Researcher: A tyrosine sits at the heart of this site on a DUF3303 domain-containing protein from Frankiaceae, and a 94-residue minibinder is modelled against it.

Target: MATYILCHRHEPAECRFAFAAWRGFDSPLRHGRALASCGRNGQAADARHTIFWTVEAADASAALGYLPAYLTSRTEVVHVAEVPIP

Starting binder: SKKILKFLLKILKEYKNEVKKVAKKFAKSSSLKNEKQQRVFLKQILLEVLRELKIFKFFSDEEFDDVVDFFQSEDFDELFKVFKKNFEDEIINQ

This is the structural model for those sequences.
Amino acid sequence: MATYILCHRHEPAECRFAFAAWRGFDSPLRHGRALASCGRNGQAADARHTIFWTVEAADASAALGYLPAYLTSRTEVVHVAEVPIP
Amino acid sequence: SKKILKFLLKILKEYKNEVKKVAKKFAKSSSLKNEKQQRVFLKQILLEVLRELKIFKFFSDEEFDDVVDFFQSEDFDELFKVFKKNFEDEIINQ
Repeated sequence: MATYILCHRHEPAECRFAFAAWRGFDSPLRHGRALASCGRNGQAADARHTIFWTVEAADASAALGYLPAYLTSRTEVVHVAEVPIP
Repeated sequence: SKKILKFLLKILKEYKNEVKKVAKKFAKSSSLKNEKQQRVFLKQILLEVLRELKIFKFFSDEEFDDVVDFFQSEDFDELFKVFKKNFEDEIINQ
């Protein structure tokens, strides 16, 4: 088991598609915490909405399995670990 | 509704190659072991195809909500049966 950050990004116009993708999809993430960074709507035409999840999984592929396919195609997976900072 | 069913059946038929392309892409990150998972798979494909074709630009918010509600309706079963029959390779061979 390892820790992964799922970094999902979508254009504001896709927002309703991104949330609709969850309907009927079975995932523990629907009951967990998501961290969202709203794009600054009206400040930049290309500002994207970003959502982060922290998951425990055997590998990156298993980590993406927490998301519906519409979201996985727009999600980067980052393996993370604790590091001491002096 | 039957109107949305007819519309989505037309998408599966007239844009078959685009549906196949999206299906190949999404199969890489999808579990397809049972019908529930395959139904979810079809829903994801349809969302992506509708977005790529930019059809949503002609939808009111209510019309989009009706399409999403259709995914939970009994009429979706009809659409799913057609999908399984015509896209068997994309489901089984992935």

Modeller: All structures and outcomes here come from computed models of the complex, not from measurements. That tyrosine, target Y70, forms a largely nonpolar patch with F17, A20 and A21, bordered by E14, R16, R23 and R74. Binder helix 2 crosses the patch, with helices 1 and 3 alongside.

Researcher: What does Q44F+D69R do to the binder?

Modeller: It ranks far worse than the start. Binder Q44 hydrogen-bonds to the backbone of target A21 and Y70, and binder D69 pairs with target R23. Phenylalanine cannot make those bonds and arginine may be repelled, but the variant's placement is too uncertain to tell.

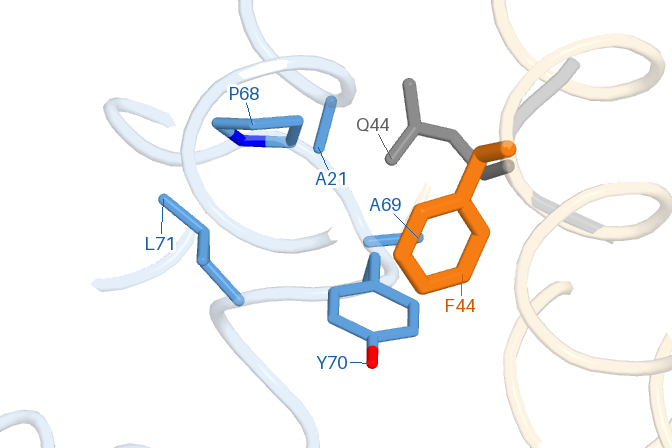
Q44F overlaid on the earlier pose near target A21 and Y70, with the old side chain gray, the new one orange and target residues blue. The close-ups each come from a single predicted structure, whose polar contacts are dashed; the discussion ignores those that don't recur across predictions.

Researcher: And F26I+L47I+R51L?

Modeller: Predicted affinity is far lower, with no reliable pose. In the starting binder, F26 rests on target A69 and Y70, L47 covers the central patch, and R51 pairs with target E14. Isoleucine's earlier branching might fit the patch badly, but no change is isolated.

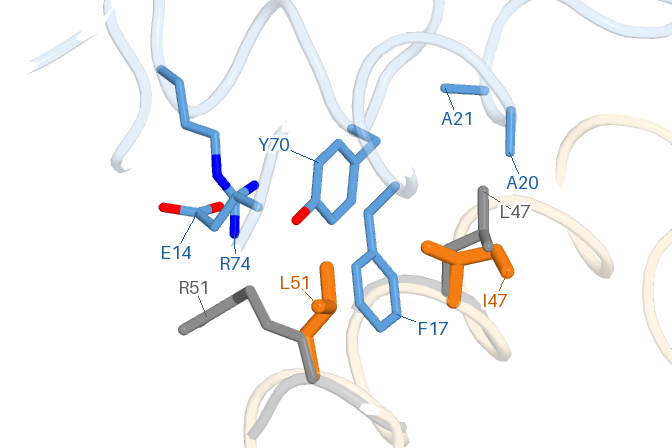
R51L and L47I overlaid on the earlier pose near target E14, F17 and Y70.

Researcher: What about V22L+F26A in helix 1?

Modeller: It ranks far worse. Binder A26 only grazes target A69, while binder K43 gains hydrogen bonds to the backbone of target A20 and R23. Position 22 has no lasting target contact either way, so leucine may disturb the binder's own packing.

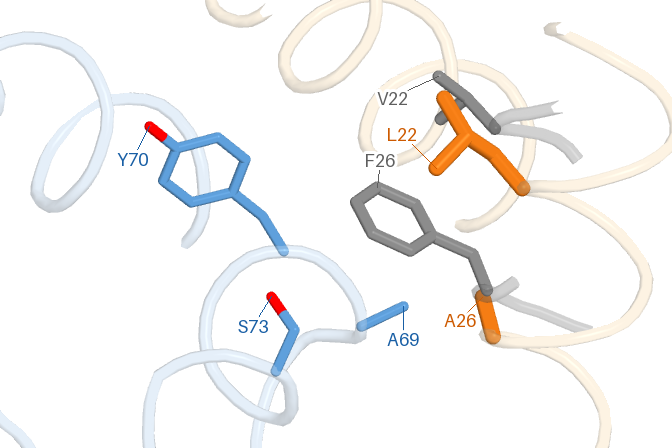
F26A and V22L with target A69, Y70 and S73.

Researcher: How does V40W+R51E+F64Y fare?

Modeller: It is a far poorer predicted binder and cannot be placed with confidence. Binder V40 originally lies against target F25, and binder F64 against target R16, F17 and A20. Larger side chains could crowd either spot.

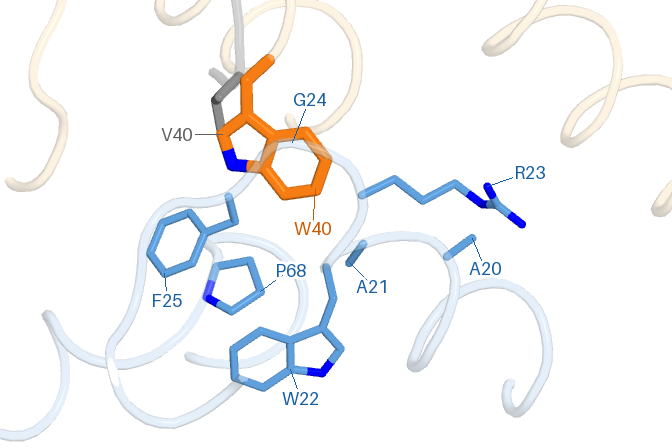
V40W with target A21, G24, F25 and P68.

Researcher: And F26I+K43G+E48I?

Modeller: It ranks about level, so the start remains the incumbent. Binder I26 keeps only target A69, G43 drops a faint touch on target R23, and I48 gives up the salt bridge to target R74 while covering A69 and Y70. Binder S29 leaves target T72, but new hydrogen bonds from binder Q44 and R51 to the target backbone may compensate.

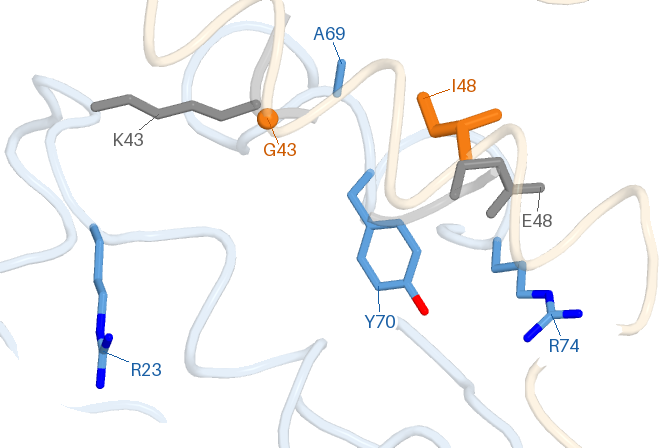
E48I and K43G with target R23, A69, Y70 and R74.

Researcher: What happens with V40I+Q44M+D61L?

Modeller: It underperforms in silico. Binder I40 still meets target F25. M44 fills glutamine's place without its hydrogen bonds, and L61 touches target R16 without a salt bridge. Nonpolar contact seems a poor substitute for one or both polar links.

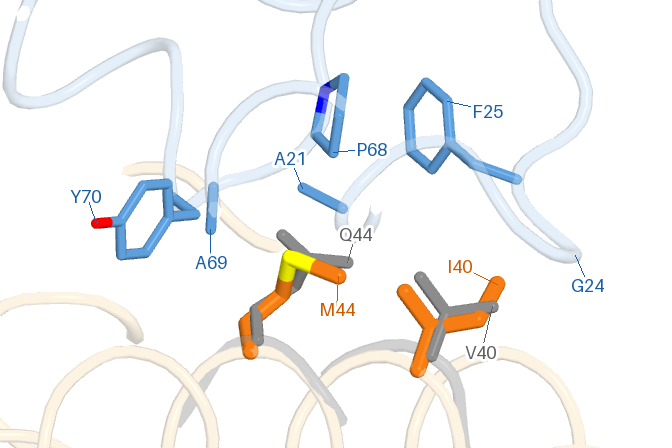
Q44M and V40I with target A21, F25, P68 and Y70.

Researcher: And F26H+E48D+R51Q?

Modeller: Predicted affinity is lower. Binder H26 leaves target Y70 but hydrogen-bonds to the A69 backbone, D48 keeps the bridge to target R74, and Q51 holds target E14 by a hydrogen bond instead of a salt bridge. These modest differences do not clearly explain the drop.

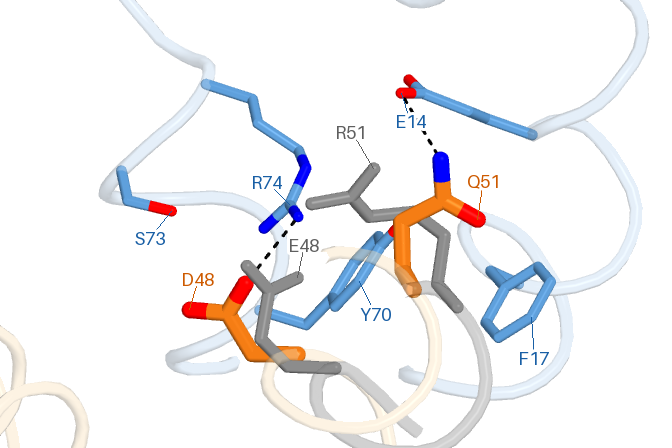
R51Q and E48D with target E14, F17, Y70 and R74.

Researcher: What about E48V+F64V+Q72R?

Modeller: It ranks worse. Binder V48 loses the bridge to target R74, the smaller V64 no longer reaches target A20, and R72 brings positive charge beside target R23. The pose shifts, and helix 1 loses its contacts with target Y70 and T72. Lost packing and repulsion are both plausible causes.

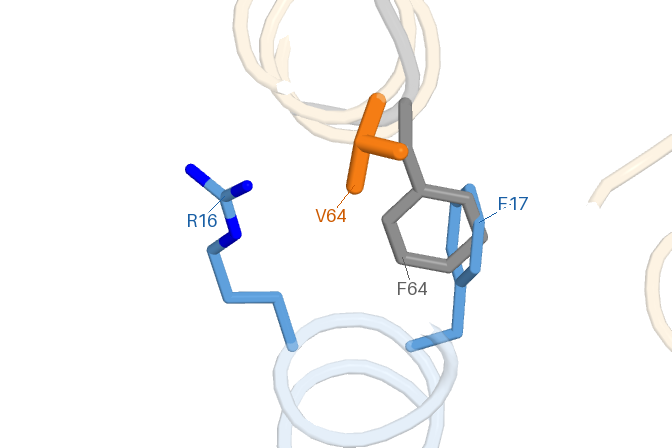
F64V near target R16 and F17, with the old binder overlaid on the new pose.

Researcher: And F26Q+K43R+R51E?

Modeller: Predicted affinity is essentially unchanged. Binder Q26 retains target A69, and R43 merely brushes target G24. E51 now faces target E14 with a like charge, suggesting that the original salt bridge offers little net benefit.

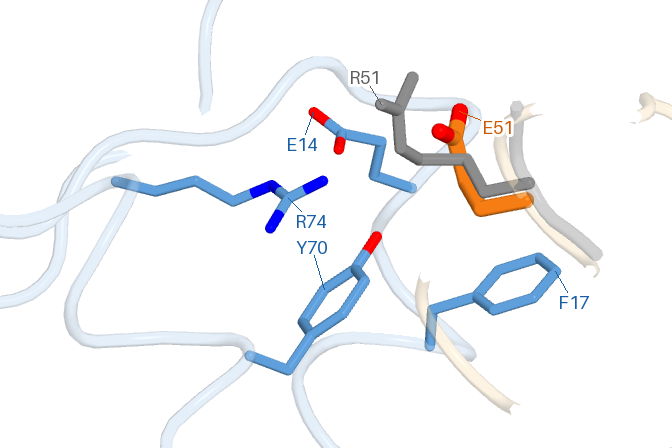
R51E with target E14, F17, Y70 and R74.

Researcher: How about E48D+D69N?

Modeller: It roughly ties with the incumbent. Binder D48 still pairs with target R74, while N69 gives up the bridge to target R23, which appears dispensable here.

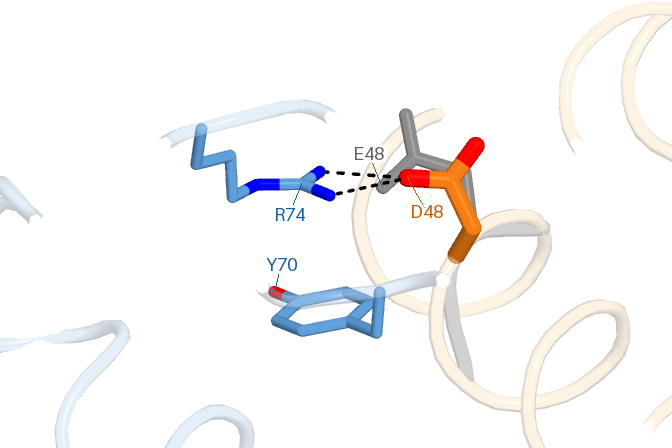
E48D with target Y70 and R74.

Researcher: And R51S+Q72D?

Modeller: It ranks better and becomes the incumbent. Binder S51 loses target E14 but stays against F17 and hydrogen-bonds to Y70, without putting positive charge near R74. Binder D72 turns a marginal contact with target R23 into a salt bridge. Both changes plausibly suit the target's arginine-rich border, though their shares cannot be separated.

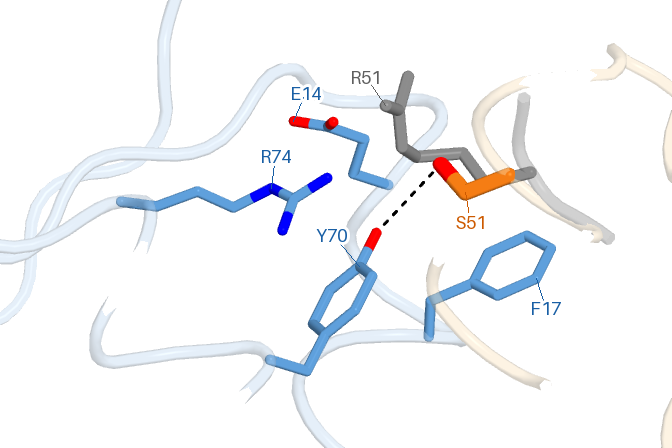
R51S with target E14, F17, Y70 and R74.

Researcher: What does F26Y+E48D+L50Y do from there?

Modeller: It ranks far worse than the new incumbent. All three positions keep their partners, including target F17 for binder Y50, and only binder S29's packing against target T72 disappears. The contacts leave so large a fall unexplained.

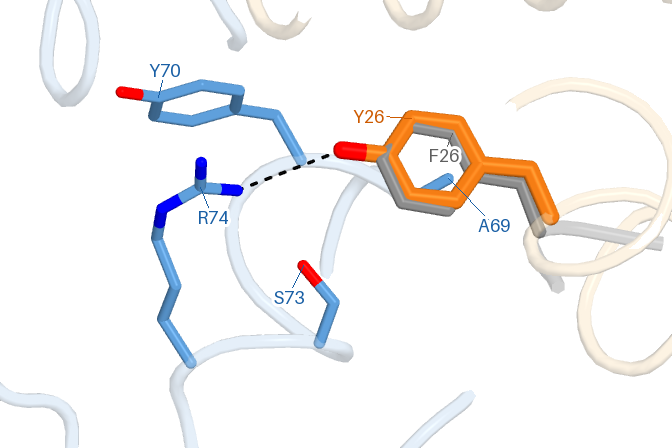
F26Y with target A69, Y70, S73 and R74.

Researcher: And E62K+V67I in helix 3?

Modeller: It is a comparable predicted binder, so the incumbent stays. Neither position consistently touches the target, before or after.

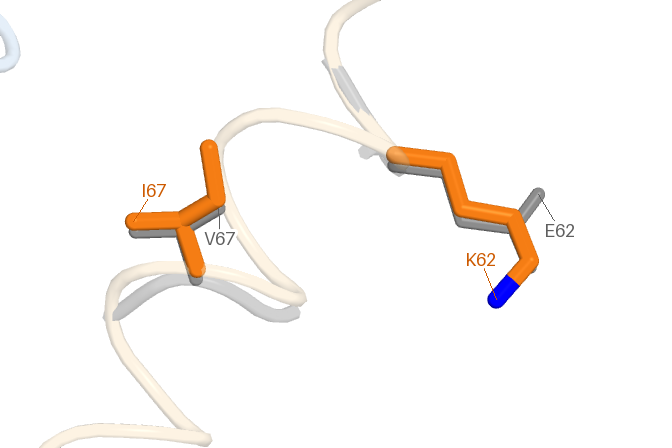
E62K and V67I, with no target residue near enough to draw.

Researcher: What about K43A+S51R+F59L?

Modeller: The ranking hardly moves, and nothing is carried forward. A43 removes the hydrogen bonds that the incumbent's K43 makes to the backbone of target A20 and R23. Binder R51 restores both the bridge to target E14 and the like charge near R74, while position 59 still just skims target R16. This hints that D72 matters more than S51 to the earlier gain, though the accompanying changes blur the comparison.

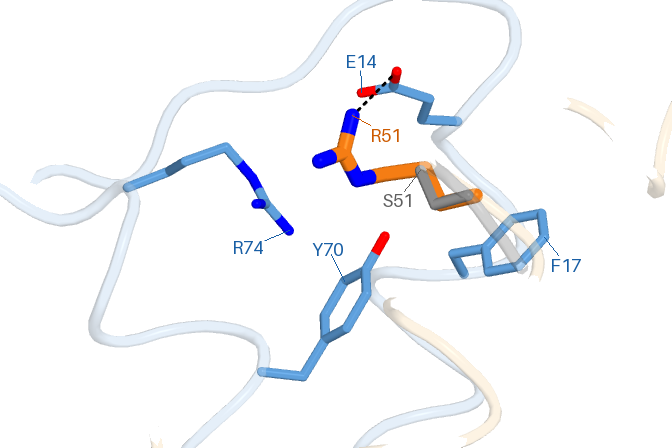
S51R with target E14, F17, Y70 and R74.

Researcher: And S29H+S30H+V40D?

Modeller: It outperforms the incumbent in silico and replaces it. Binder H29 leaves target T72 to lie against S61 and L64, hydrogen-bonding to S61. In the adjoining loop, where serine only grazes target A69, H30 covers target G65 and A69 and bonds to the L67 backbone. Binder D40 stays against target F25, and binder L50 loses target F17. The histidines' longer reach may explain the gain, but V40D could contribute.

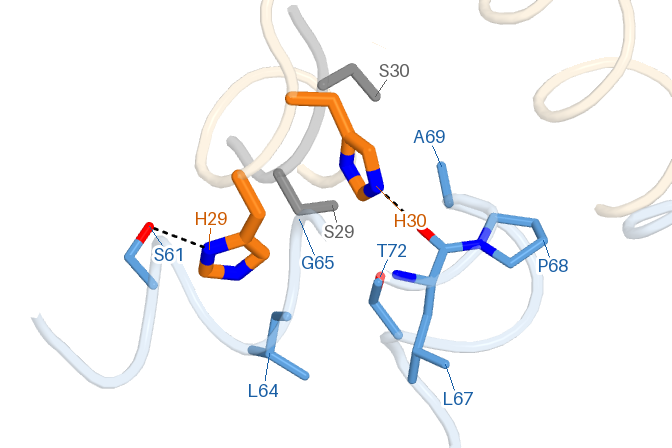
S30H and S29H with target S61, L64, G65, L67 and A69.

Researcher: How does F26A+F56K fare?

Modeller: Predicted affinity is about the same, so the incumbent holds. Binder A26 loses target Y70 and scarcely reaches A69. K56 loses both the packing against target F17 and its backbone's hydrogen bond to target R16, though binder D61 gains packing on that arginine. Neither ring seems essential in this background.

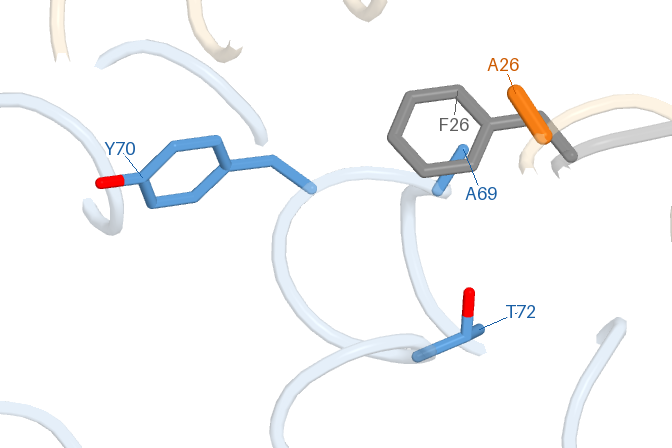
F26A with target A69, Y70 and T72.

Researcher: Which design is best overall?

Modeller: The one carrying S29H+S30H+V40D+R51S+Q72D. It ranks far better than the start, and its interface is predicted with confidence.

Final binder: SKKILKFLLKILKEYKNEVKKVAKKFAKHHSLKNEKQQRDFLKQILLEVLSELKIFKFFSDEEFDDVVDFFDSEDFDELFKVFKKNFEDEIINQ

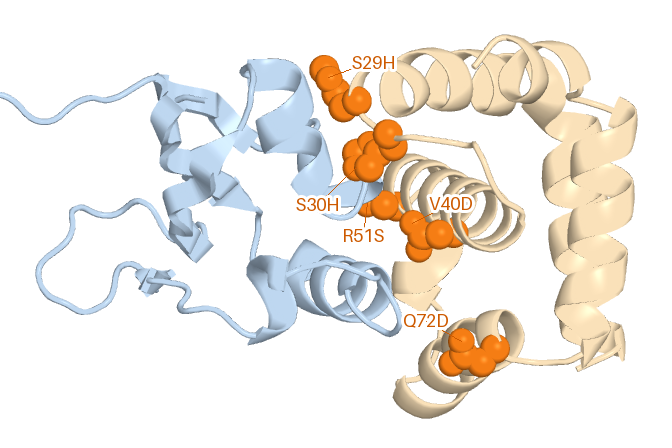
The final complex, with the target pale blue, the binder pale orange and side chains that differ from the start as orange spheres.

Researcher: What does this target want from a binder?

Modeller: The predictions favor a nonpolar centre with polar anchors, although every variant combines changes, so single-position lessons are inferences. Binder L47 and F64 cover target F17 and A20, with L47 also reaching target Y70, and binder Q44 supplies an amide for the target backbone. Around them, acidic side chains meet the target's arginines: binder D61 at R16, D69 and D72 at R23, and E48 at R74, though the D69 and E48 bridges appear individually expendable. Histidines at binder 29 and 30 extend the interface toward target S61 and L67, while binder positions 26, 43 and 51 can tolerate quite different residues.

The predictions disfavor variants that make binder 44 or 61 nonpolar, reshape L47 or F64, put large aromatics at 40 or 50, or place arginine at 69 or 72 opposite target R23.